The target was cystatin A, with the sequence: MMPGGLTEAKPATPEIQEIANEVKPQLEEQTNQSFEEFEAVEYKTQVVAGINYYIKVRVGHNTYIHMKIFKPLPQQRQSLTLTGYQTDKSKEDELTGF

The starting antibody Fv, with its heavy chain (HC) and light chain (LC) each numbered sequentially, was: VH: QVQLQESGPGLVKPSETLSLTCTVSGFEIILADLHWVRQAPGKGLEWLGVIALKEFTEYNTPFTSRLTISVDTSKNQFSLKLSSVTAADTAVYYCARELLSAFDHWGQGTLVTVSS VL: EIVLTQSPDFQSVTPKEKVTITCRASQSVGNKLHWYQQKPDQSPKLLIKHATTLASGIPSRFSGSGSGTDFTLTINSLEAEDAATYYCQQSNAYPFTFGQGTKLEIK

Co-folded model of the target and the binder:
Amino acid sequence: MMPGGLTEAKPATPEIQEIANEVKPQLEEQTNQSFEEFEAVEYKTQVVAGINYYIKVRVGHNTYIHMKIFKPLPQQRQSLTLTGYQTDKSKEDELTGF
Amino acid sequence: QVQLQESGPGLVKPSETLSLTCTVSGFEIILADLHWVRQAPGKGLEWLGVIALKEFTEYNTPFTSRLTISVDTSKNQFSLKLSSVTAADTAVYYCARELLSAFDHWGQGTLVTVSS
Amino acid sequence: EIVLTQSPDFQSVTPKEKVTITCRASQSVGNKLHWYQQKPDQSPKLLIKHATTLASGIPSRFSGSGSGTDFTLTINSLEAEDAATYYCQQSNAYPFTFGQGTKLEIK
């Protein structure tokens, strides 16, 4: 599978919220925080040897985190992995490839 | 709204190829893991196979020599072809989407009868 | 191949009663065990995912428990609309497999 480009930003769907929720425990552990608000608002995707999801989540008043989540190829039967994150984002900060 | 809908001939002759199409909407087909499942009349559910990222496929063991699953992204469709059918292949055929390992959306199902 | 065995095959139940259905896997599937409801002439509907998580829109009277090889679906106060066949399904390894089904009828 050849790597694809990063898509344009799209509004989050219930499916994207479920993906965000799946990795939320990893984010909480890595940041040593507990998030009561965790609303996915938009996302970008990139096809690699699997799929990278870049998800902007609202975690407070005008407080956002950008997550990078890797879904491996199905034959691996492995869980989603939080591979990176960027804290202290605003509503206006654009999702980028990182 | 996520939707899946099966279509194809309801009657297929023995030894011929059963061919079905699932038309999807409300999600990006290339990003989804897409499955076929069947159910013989009065029987349980039987998993047939999956396609992901257009190219990865996995088929249930009894079907590896007869089953092909493919995707046409321009039409938002994925398809099943089952060759050399017999009466044992008479079933309701469902397409389904996998999200985080579970089949969260299913088509309505289409009955295919194998008969002379 | 992982064989899933459900019990019972059939059960006739009075409304408001508690119902339990079990699913046993021939080898561990972790939490990769899901439950579906299928009413006559309808597609299966996801009830419980990952052994214990209630699917969107499913009434809270449904619950799931277990891990590894032994799993249970519980309906705490059966309603007439719950008459259906129930299937467990594992997604831990290919081929994906289903249990043989448990048919519930209402008295």
């Amino acid at each position: 599978m050849m790597p694809g480009g990063l898509t344009e930003a799209k509004p989050a769907t219930p499916e994207i919220q479920e993906i965000a929720n799946e990795v939320k425990p990893q984010l909480e552990e890595q940041t040593n925080q507990s998030f009561e608000e965790f609303e996915a608002v938009e996302y970008k995707t990139q096809v690699v040897a699997g799929i990278n999801y870049y998800i902007k989540v609202r975690v407070g008043h005008n407080t956002y985190i950008h997550m990078k989540i890797f879904k491996p190829l199905p034959q691996q039967r492995q869980s989603l992995t939080l591979t990176g994150y960027q804290t202290d984002k605003s509503k206006e900060d654009e999702l980028t490839g990182f | 709204q996520v939707q899946l809908q099966e279509s194809g001939p309801g009657l297929v002759k023995p030894s011929e190829t059963l061919s079905l199409t699932c038309t999807v909407s409300g999600f990006e087909i290339i990003l989804a893991d897409l499955h076929w499942v069947r159910q013989a009349p009065g029987k349980g559910l039987e998993w047939l196979g999956v396609i992901a990222l257009k190219e990865f496929t996995e088929y249930n063991t009894p079907f590896t020599s007869r089953l092909t699953i493919s995707v046409d992204t321009s039409k938002n469709q994925f398809s099943l072809k089952l060759s050399s059918v017999t009466a044992a292949d008479t079933a309701v055929y469902y397409c389904a989407r996998e999200l985080l390992s579970a089949f969260d959306h299913w088509g309505q199902g289409t009955l295919v009868t194998v008969s002379s | 191949e992982i064989v899933l065995t459900q019990s019972p095959d059939f059960q006739s139940v009075t409304p408001k009663e508690k119902v339990t259905i079990t699913c046993r896997a021939s080898q561990s599937v972790g939490n990769k065990l899901h439950w579906y409801q299928q009413k006559p002439d309808q597609s299966p509907k996801l009830l419980i995912k990952h052994a214990t998580t209630l699917a969107s829109g499913i009434p809270s009277r449904f619950s799931g428990s277990g891990s590894g090889t032994d799993f249970t679906l519980t309906i705490n106060s059966l309603e007439a609309e719950d008459a259906a066949t129930y299937y467990c399904q594992q997604s831990n390894a290919y081929p994906f497999t289903f249990g043989q089904g448990t048919k519930l009828e209402i008295k």

All structures and outcomes described here were computed, and none was measured.

## Candidate 1: HC L99R

The swap HC L99R replaced a CDR-H3 leucine that lay against Glu15 and Glu18 in a target helix. The candidate was predicted to bind far more weakly, and the starting design remained the running best. Arginine formed a salt bridge with target Glu18, but HC Arg97 lost its packing against target Glu15, as did HC Leu100 against target Glu22. The long, charged side chain may have unsettled its neighbours.

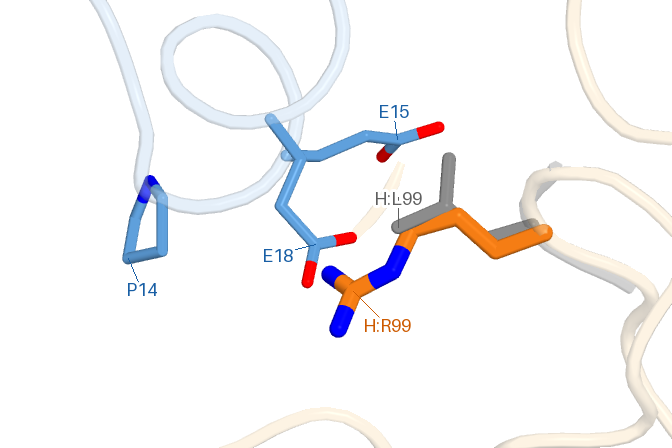
HC L99R is shown with the old side chain in gray, the new one in orange, and target Pro14, Glu15 and Glu18 in blue. Each close-up shows one of several predicted models, with close polar atoms joined by dashes; some don't hold up in repeat predictions, and the text doesn't count them.

## Candidate 2: HC L99H

HC L99H put histidine in place of the same leucine, beside target Glu15 and Glu18. The swap was predicted to be harmless but was not kept. Histidine retained both contacts, reached target Ile19, and hydrogen-bonded to Glu18 and the Glu15 backbone. These gains may have been offset by HC Leu100 parting from target Glu22.

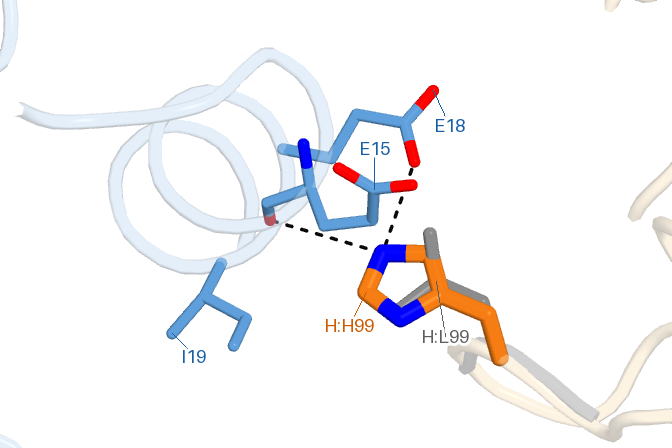
HC L99H is shown with target Glu15, Glu18 and Ile19.

## Candidate 3: HC R97H

HC R97H removed a CDR-H3 arginine that rested against target Glu15 and formed a salt bridge with it. Predicted binding was essentially unchanged, and the running best stood. Histidine made no lasting contact, but HC Val2 met target Glu15 and HC Leu53 met target Leu73, which perhaps compensated for the lost charge pair.

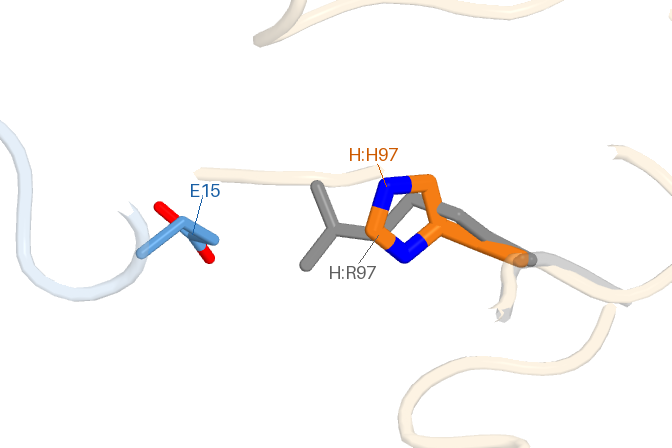
HC R97H is shown with target Glu15.

## Candidate 4: HC E55Y, HC L100R and LC N92W

This candidate combined HC E55Y in CDR-H2, HC L100R in CDR-H3 and LC N92W in CDR-L3. HC Leu100 had nestled against target Glu18, Glu22 and Leu80, whereas HC Glu55 and LC Asn92 only grazed target Met1 and Arg77, respectively. The set was predicted to impair binding severely and was discarded. The complex could not be modelled with confidence, so neither a contact nor a single swap could be blamed.

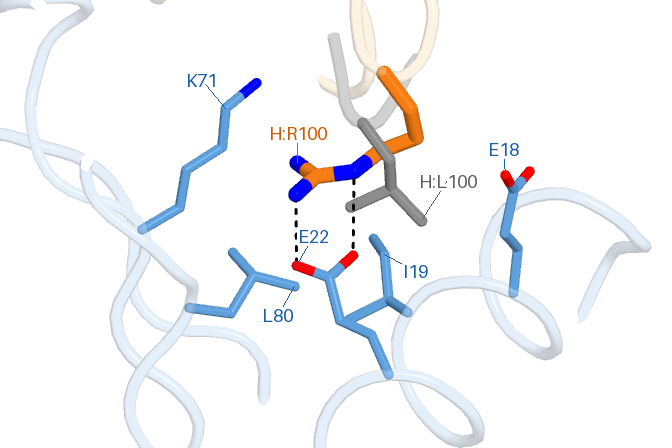
HC L100R is shown with target Glu18, Ile19, Glu22, Lys71 and Leu80.

## Candidate 5: HC F56Y

HC F56Y added a hydroxyl to a CDR-H2 ring that lay on target Pro74 and Gln75. The candidate was predicted to bind about as tightly as the running best and did not replace it. Tyrosine kept both contacts, and HC Leu100 gained one with target Ile19. The shared ring probably did the work, with the hydroxyl adding little.

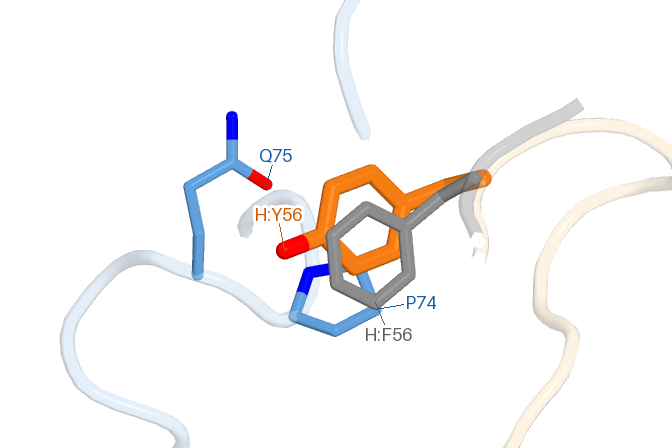
HC F56Y is shown with target Pro74 and Gln75.

## Candidate 6: HC E28Q

In CDR-H1, HC E28Q neutralised a glutamate that leaned on Lys10 in a target loop and paired with its charge. The swap was predicted to be neutral and was not retained. Glutamine only brushed Lys10, while HC Leu53 picked up target Leu73. The salt bridge seemed to contribute little, as is common where water competes for both charges.

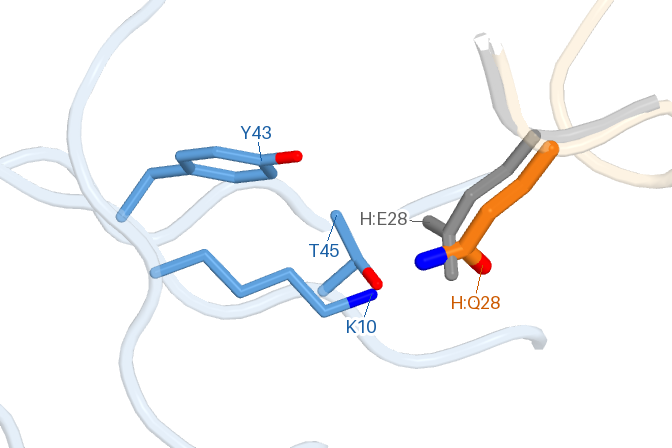
HC E28Q is shown with target Lys10, Tyr43 and Thr45.

## Candidate 7: LC Y94M

LC Y94M replaced a CDR-L3 tyrosine that touched target Pro74 and Arg77 and hydrogen-bonded to the latter. It was predicted neither to strengthen nor to weaken binding, and tyrosine stayed. Methionine lay against both residues without the hydrogen bond, suggesting that packing mattered more here. Elsewhere, HC Phe56 traded target Pro74 and Gln75 for Leu73, and HC Leu31 reached target Ile16.

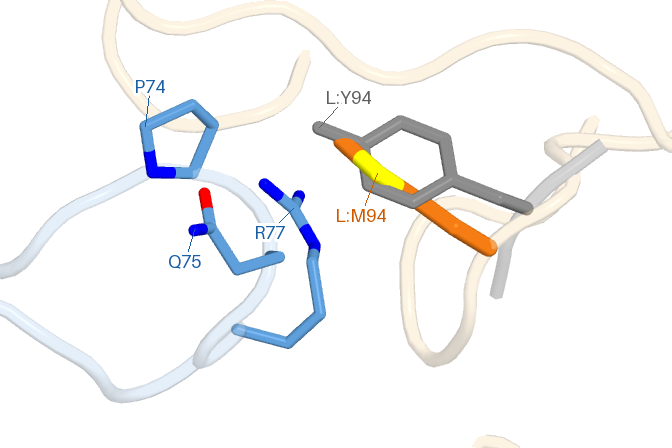
LC Y94M is shown with target Pro74, Gln75 and Arg77.

## Candidate 8: HC L31I, HC F56Q and LC K32W

HC L31I, HC F56Q and LC K32W were made together. HC Leu31 in CDR-H1 had contacted target Thr45 and Ile51, HC Phe56 had covered target Pro74 and Gln75, and LC Lys32 in CDR-L1 had no stable partner. The combination was predicted to weaken binding greatly and was dropped.

HC Ile31 now met target Glu15, HC Gln56 met target Leu73, and LC Trp32 met target Ser79. HC Leu100 also reached target Ile19, and HC Ser101 hydrogen-bonded to target Arg77. The new contacts apparently failed to repay the lost packing, though no one swap could be held responsible.

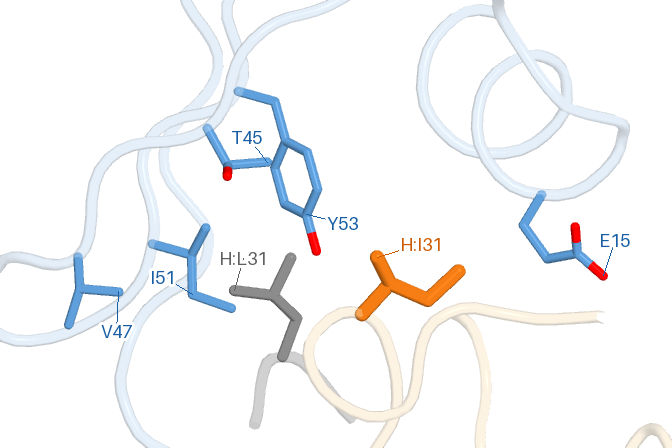
HC L31I is shown with target Glu15, Thr45, Val47, Ile51 and Tyr53.

## Candidate 9: HC K54F

HC K54F substituted phenylalanine for a CDR-H2 lysine that had no persistent contact with the target. The swap was predicted to strengthen binding, and the candidate became the running best. The ring settled against target Val47, in a strand, and Leu73. It probably helped by covering nonpolar surface that suited a lysine poorly, without sacrificing an existing interaction.

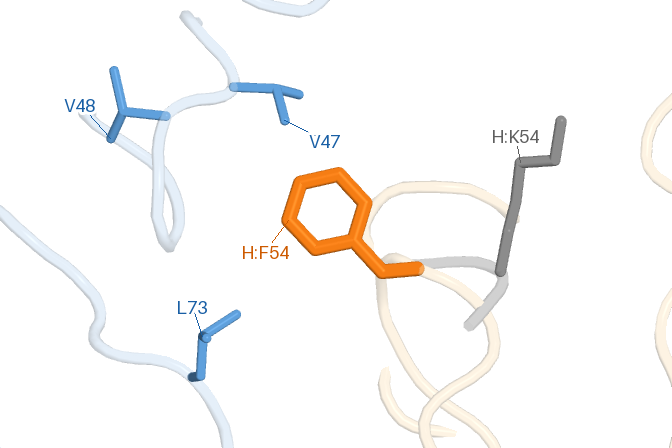
HC K54F is shown with target Val47, Val48 and Leu73.

## Candidate 10: HC D33E

HC D33E lengthened a CDR-H1 aspartate that formed a salt bridge with target Lys71. This candidate was predicted to bind more tightly, so the swap joined HC K54F in the running best. Glutamate preserved the bridge and also pressed against target Pro74. Its extra methylene likely supplied the reach to do both.

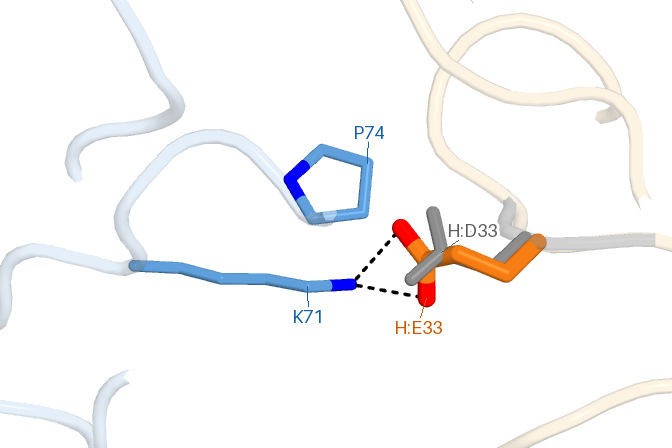
HC D33E is shown with target Lys71 and Pro74.

## Candidate 11: HC L53I, F56N and L99D

HC L53I, F56N and L99D altered three hydrophobic residues. HC Leu53 in CDR-H2 had touched target Val47, Gly50 and Ile51; HC Phe56, target Pro74 and Gln75; and HC Leu99, target Glu15 and Glu18. Together the swaps were predicted to be very harmful, and none was kept.

HC Ile53 lost target Gly50, HC Asn56 lost target Pro74, and HC Asp99 brought a negative charge close to target Glu18. Repulsion and reduced packing were both plausible causes, but their shares could not be separated.

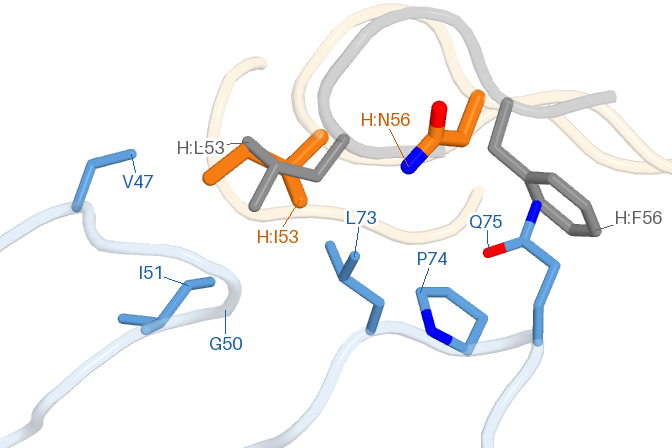
HC L53I and F56N are shown with target Val47, Gly50, Ile51, Leu73, Pro74 and Gln75.

## Candidate 12: HC L31I

Made alone, HC L31I reshaped the side chain resting on target Thr45 and Ile51. It was predicted to impair binding, and the running best was unchanged. Isoleucine held only Ile51, and HC Leu53 lost its own contact with that target residue. Branching nearer the backbone seemed to fit poorly in these surroundings, despite the similar hydrophobicity.

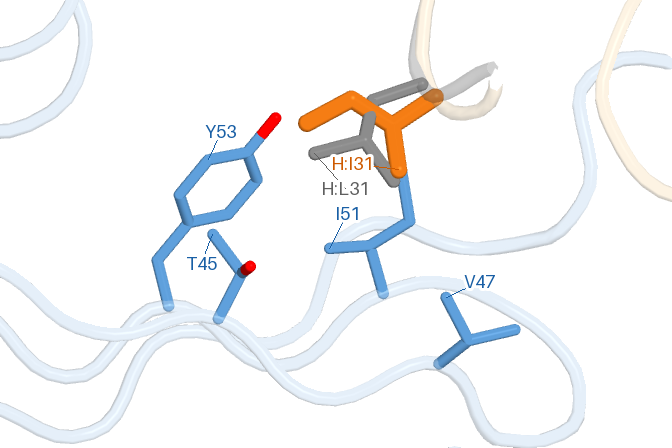
HC L31I is shown with target Thr45, Val47, Ile51 and Tyr53.

## Candidate 13: HC L53N

HC L53N placed an amide where leucine had covered target Val47, Gly50 and Ile51. The candidate was predicted to bind more weakly and was set aside. Asparagine gave up these contacts and merely skimmed target Leu73, probably because a polar side chain was ill suited to this nonpolar patch.

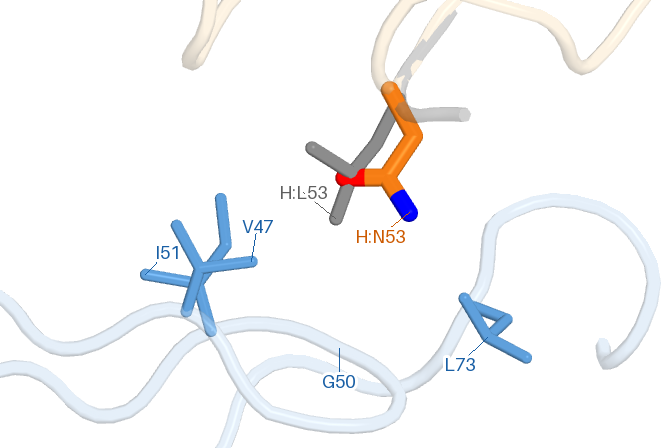
HC L53N is shown with target Val47, Gly50, Ile51 and Leu73.

## Candidate 14: HC L53E, HC R97S and LC Y94G

This candidate carried HC L53E, HC R97S and LC Y94G. The leucine had lain on target Val47, Gly50 and Ile51, the arginine had paired with target Glu15, and the tyrosine had packed against and hydrogen-bonded to target Arg77. The swaps were predicted to weaken binding drastically and were rejected. No reliable bound arrangement emerged, leaving no contacts to interpret, although disturbing three sites at once may have removed too much support.

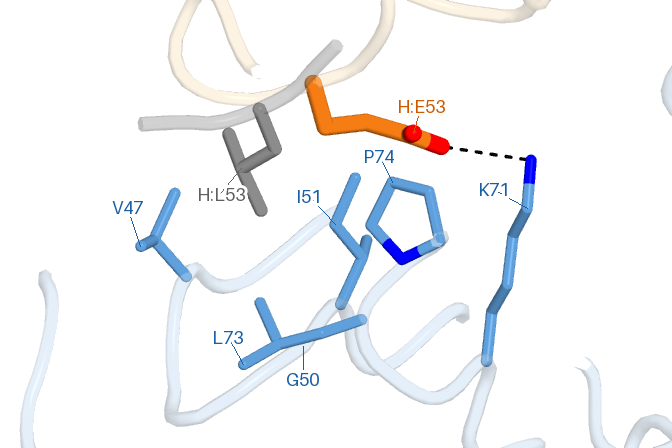
HC L53E is shown with target Val47, Gly50, Ile51, Lys71, Leu73 and Pro74.

## Candidate 15: HC R97I

HC R97I exchanged the arginine bridged to target Glu15 for a branched, nonpolar residue. The swap was predicted to be harmless, though it was not carried forward. Isoleucine found no regular partner, but HC Phe27 touched target Glu15 and HC His105 hydrogen-bonded to it, while HC Asp104 no longer sat close to that like charge. HC Leu31 gained a backbone hydrogen bond to target Lys71, and HC Leu53 lost target Ile51. As with histidine, other residues appeared able to stand in for the arginine.

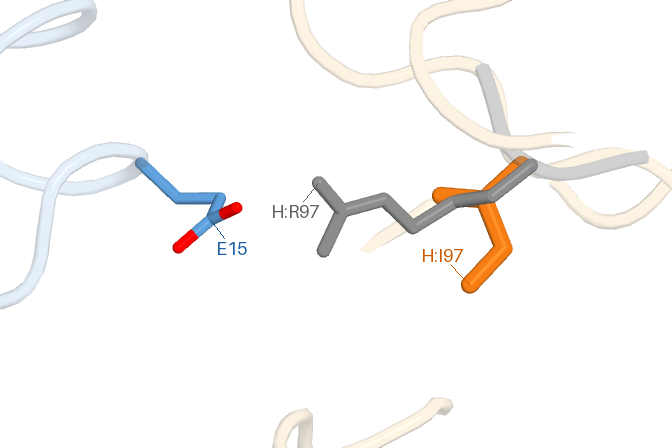
HC R97I is shown with target Glu15.

## Candidate 16: HC I29L, L31I and L99F

HC I29L and L31I in CDR-H1 were combined with HC L99F in CDR-H3. HC Ile29 had made no sustained contact, HC Leu31 had touched target Thr45 and Ile51, and HC Leu99 had lain against target Glu15 and Glu18. The trio was predicted to improve binding and entered the running best.

HC Phe99 kept the leucine's contacts and added target Ile19. HC Ile31 moved to target Glu15 and Tyr53 and made a backbone hydrogen bond to target Lys71, while HC Leu29 remained unengaged. HC Ile30 covered target Ile51, and HC Glu28 leaned on target Lys10 and hydrogen-bonded to target Tyr43. In exchange, HC Leu53 left target Val47 and Gly50, and HC Phe54 left target Leu73. Since HC L31I alone had been predicted to be harmful, the gain may have reflected a collective repacking, and no single swap could be credited.

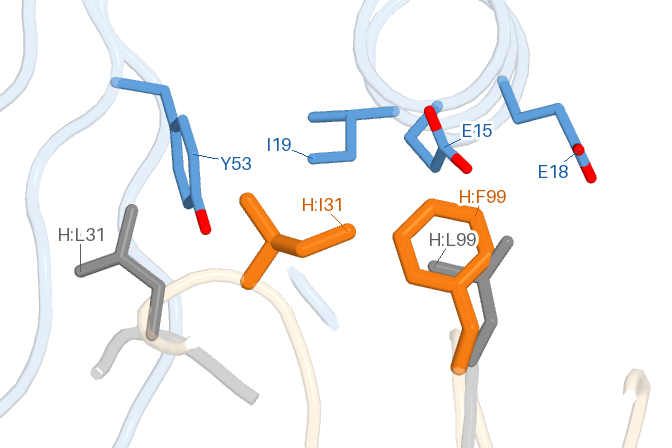
HC L31I and L99F are shown with target Glu15, Glu18, Ile19 and Tyr53, with the old binder superimposed on the new pose.

## Candidate 17: HC F99Y

HC F99Y added a hydroxyl to the ring lying across target Glu15, Glu18 and Ile19. The candidate was predicted to bind much more weakly, so phenylalanine stayed. Tyrosine kept those contacts and hydrogen-bonded to the Glu15 backbone, and HC Leu100 reached target Ile19. However, HC Glu28 lost its packing against target Lys10 and its hydrogen bond to target Tyr43. The local contacts did not explain so large a penalty, though the longer side chain may have nudged the binder enough to loosen CDR-H1.

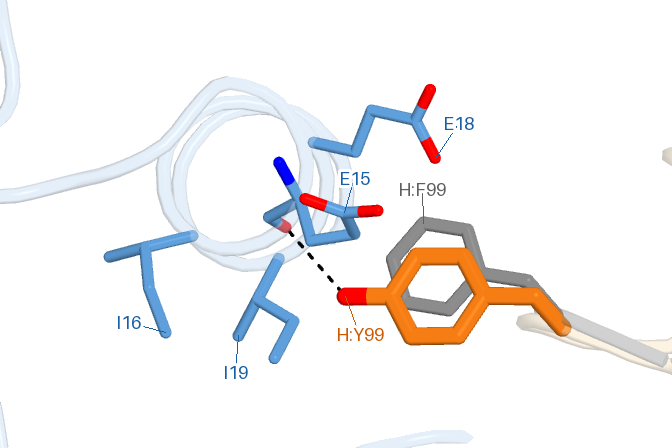
HC F99Y is shown with target Glu15, Ile16, Glu18 and Ile19.

## Candidate 18: LC Y94Q

LC Y94Q replaced the tyrosine that flanked target Arg77 and hydrogen-bonded to it. The swap was predicted to be strongly harmful and was not adopted. Glutamine made no enduring contact, and HC Phe56 slipped off target Pro74. Because methionine had been tolerated, albeit in an earlier design, this position probably needed nonpolar bulk more than a hydrogen-bonding group.

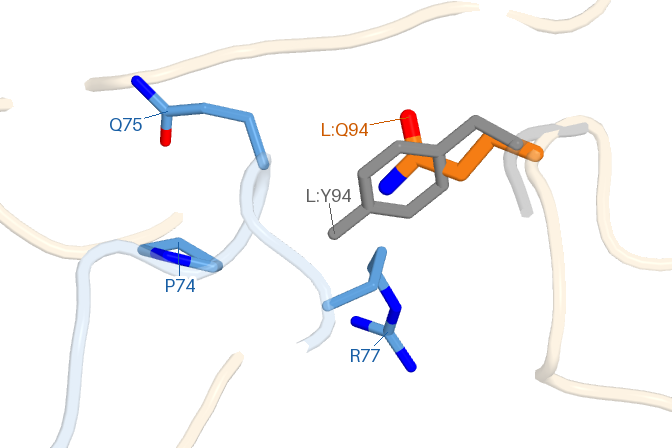
LC Y94Q is shown with target Pro74, Gln75 and Arg77.

## The final design and the target's preferences

The overall best was candidate 16, which carried HC I29L, L31I, D33E, K54F and L99F and was predicted to bind far more tightly than the starting design.

Its sequence was: VH: QVQLQESGPGLVKPSETLSLTCTVSGFELIIAELHWVRQAPGKGLEWLGVIALFEFTEYNTPFTSRLTISVDTSKNQFSLKLSSVTAADTAVYYCAREFLSAFDHWGQGTLVTVSS VL: EIVLTQSPDFQSVTPKEKVTITCRASQSVGNKLHWYQQKPDQSPKLLIKHATTLASGIPSRFSGSGSGTDFTLTINSLEAEDAATYYCQQSNAYPFTFGQGTKLEIK

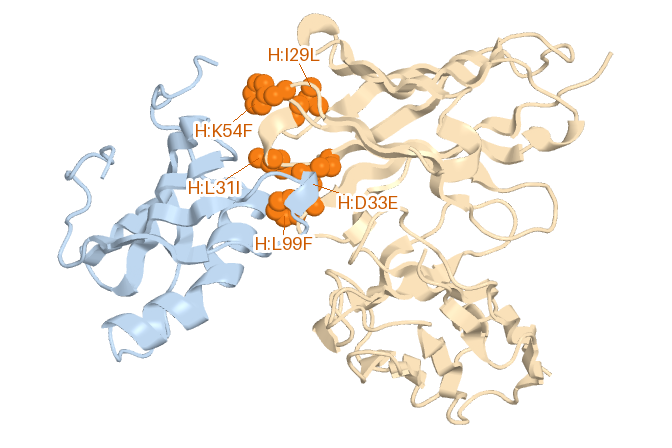
The whole final complex is shown with the target in pale blue, the binder in pale orange, and the side chains that differ from the start as orange spheres.

The predictions favored hydrophobic cover for the target surface around Val47, Ile51 and Pro74. The clearest gains came from phenylalanine at HC 54, against target Val47, and glutamate at HC 33, which paired with target Lys71 while reaching Pro74. Either phenylalanine or tyrosine served at HC 56. Leucine was preferred to asparagine at HC 53, although its contacts faded in the final design, and isoleucine at HC 31 was favored only alongside HC I29L and L99F.

Along the target helix bearing Glu15, Glu18 and Ile19, the predictions favored uncharged packing from CDR-H3, with leucine, histidine or, in the final combination, phenylalanine at HC 99, next to HC Leu100. Target Arg77 was best served by a large side chain able to lie against it at LC 94, either tyrosine or methionine. HC Glu98, LC Ser91 and LC Phe96 also engaged that arginine, and LC Lys49 paired with target Glu18, but these positions were never varied. The salt bridges from HC Glu28 and Arg97 appeared dispensable where tested.

The predictions disfavored arginine, tyrosine and probably aspartate at HC 99, as well as polar amides at HC 53 and LC 94. They generally favored preserving the surrounding packing over adding a salt bridge or hydrogen bond at its expense.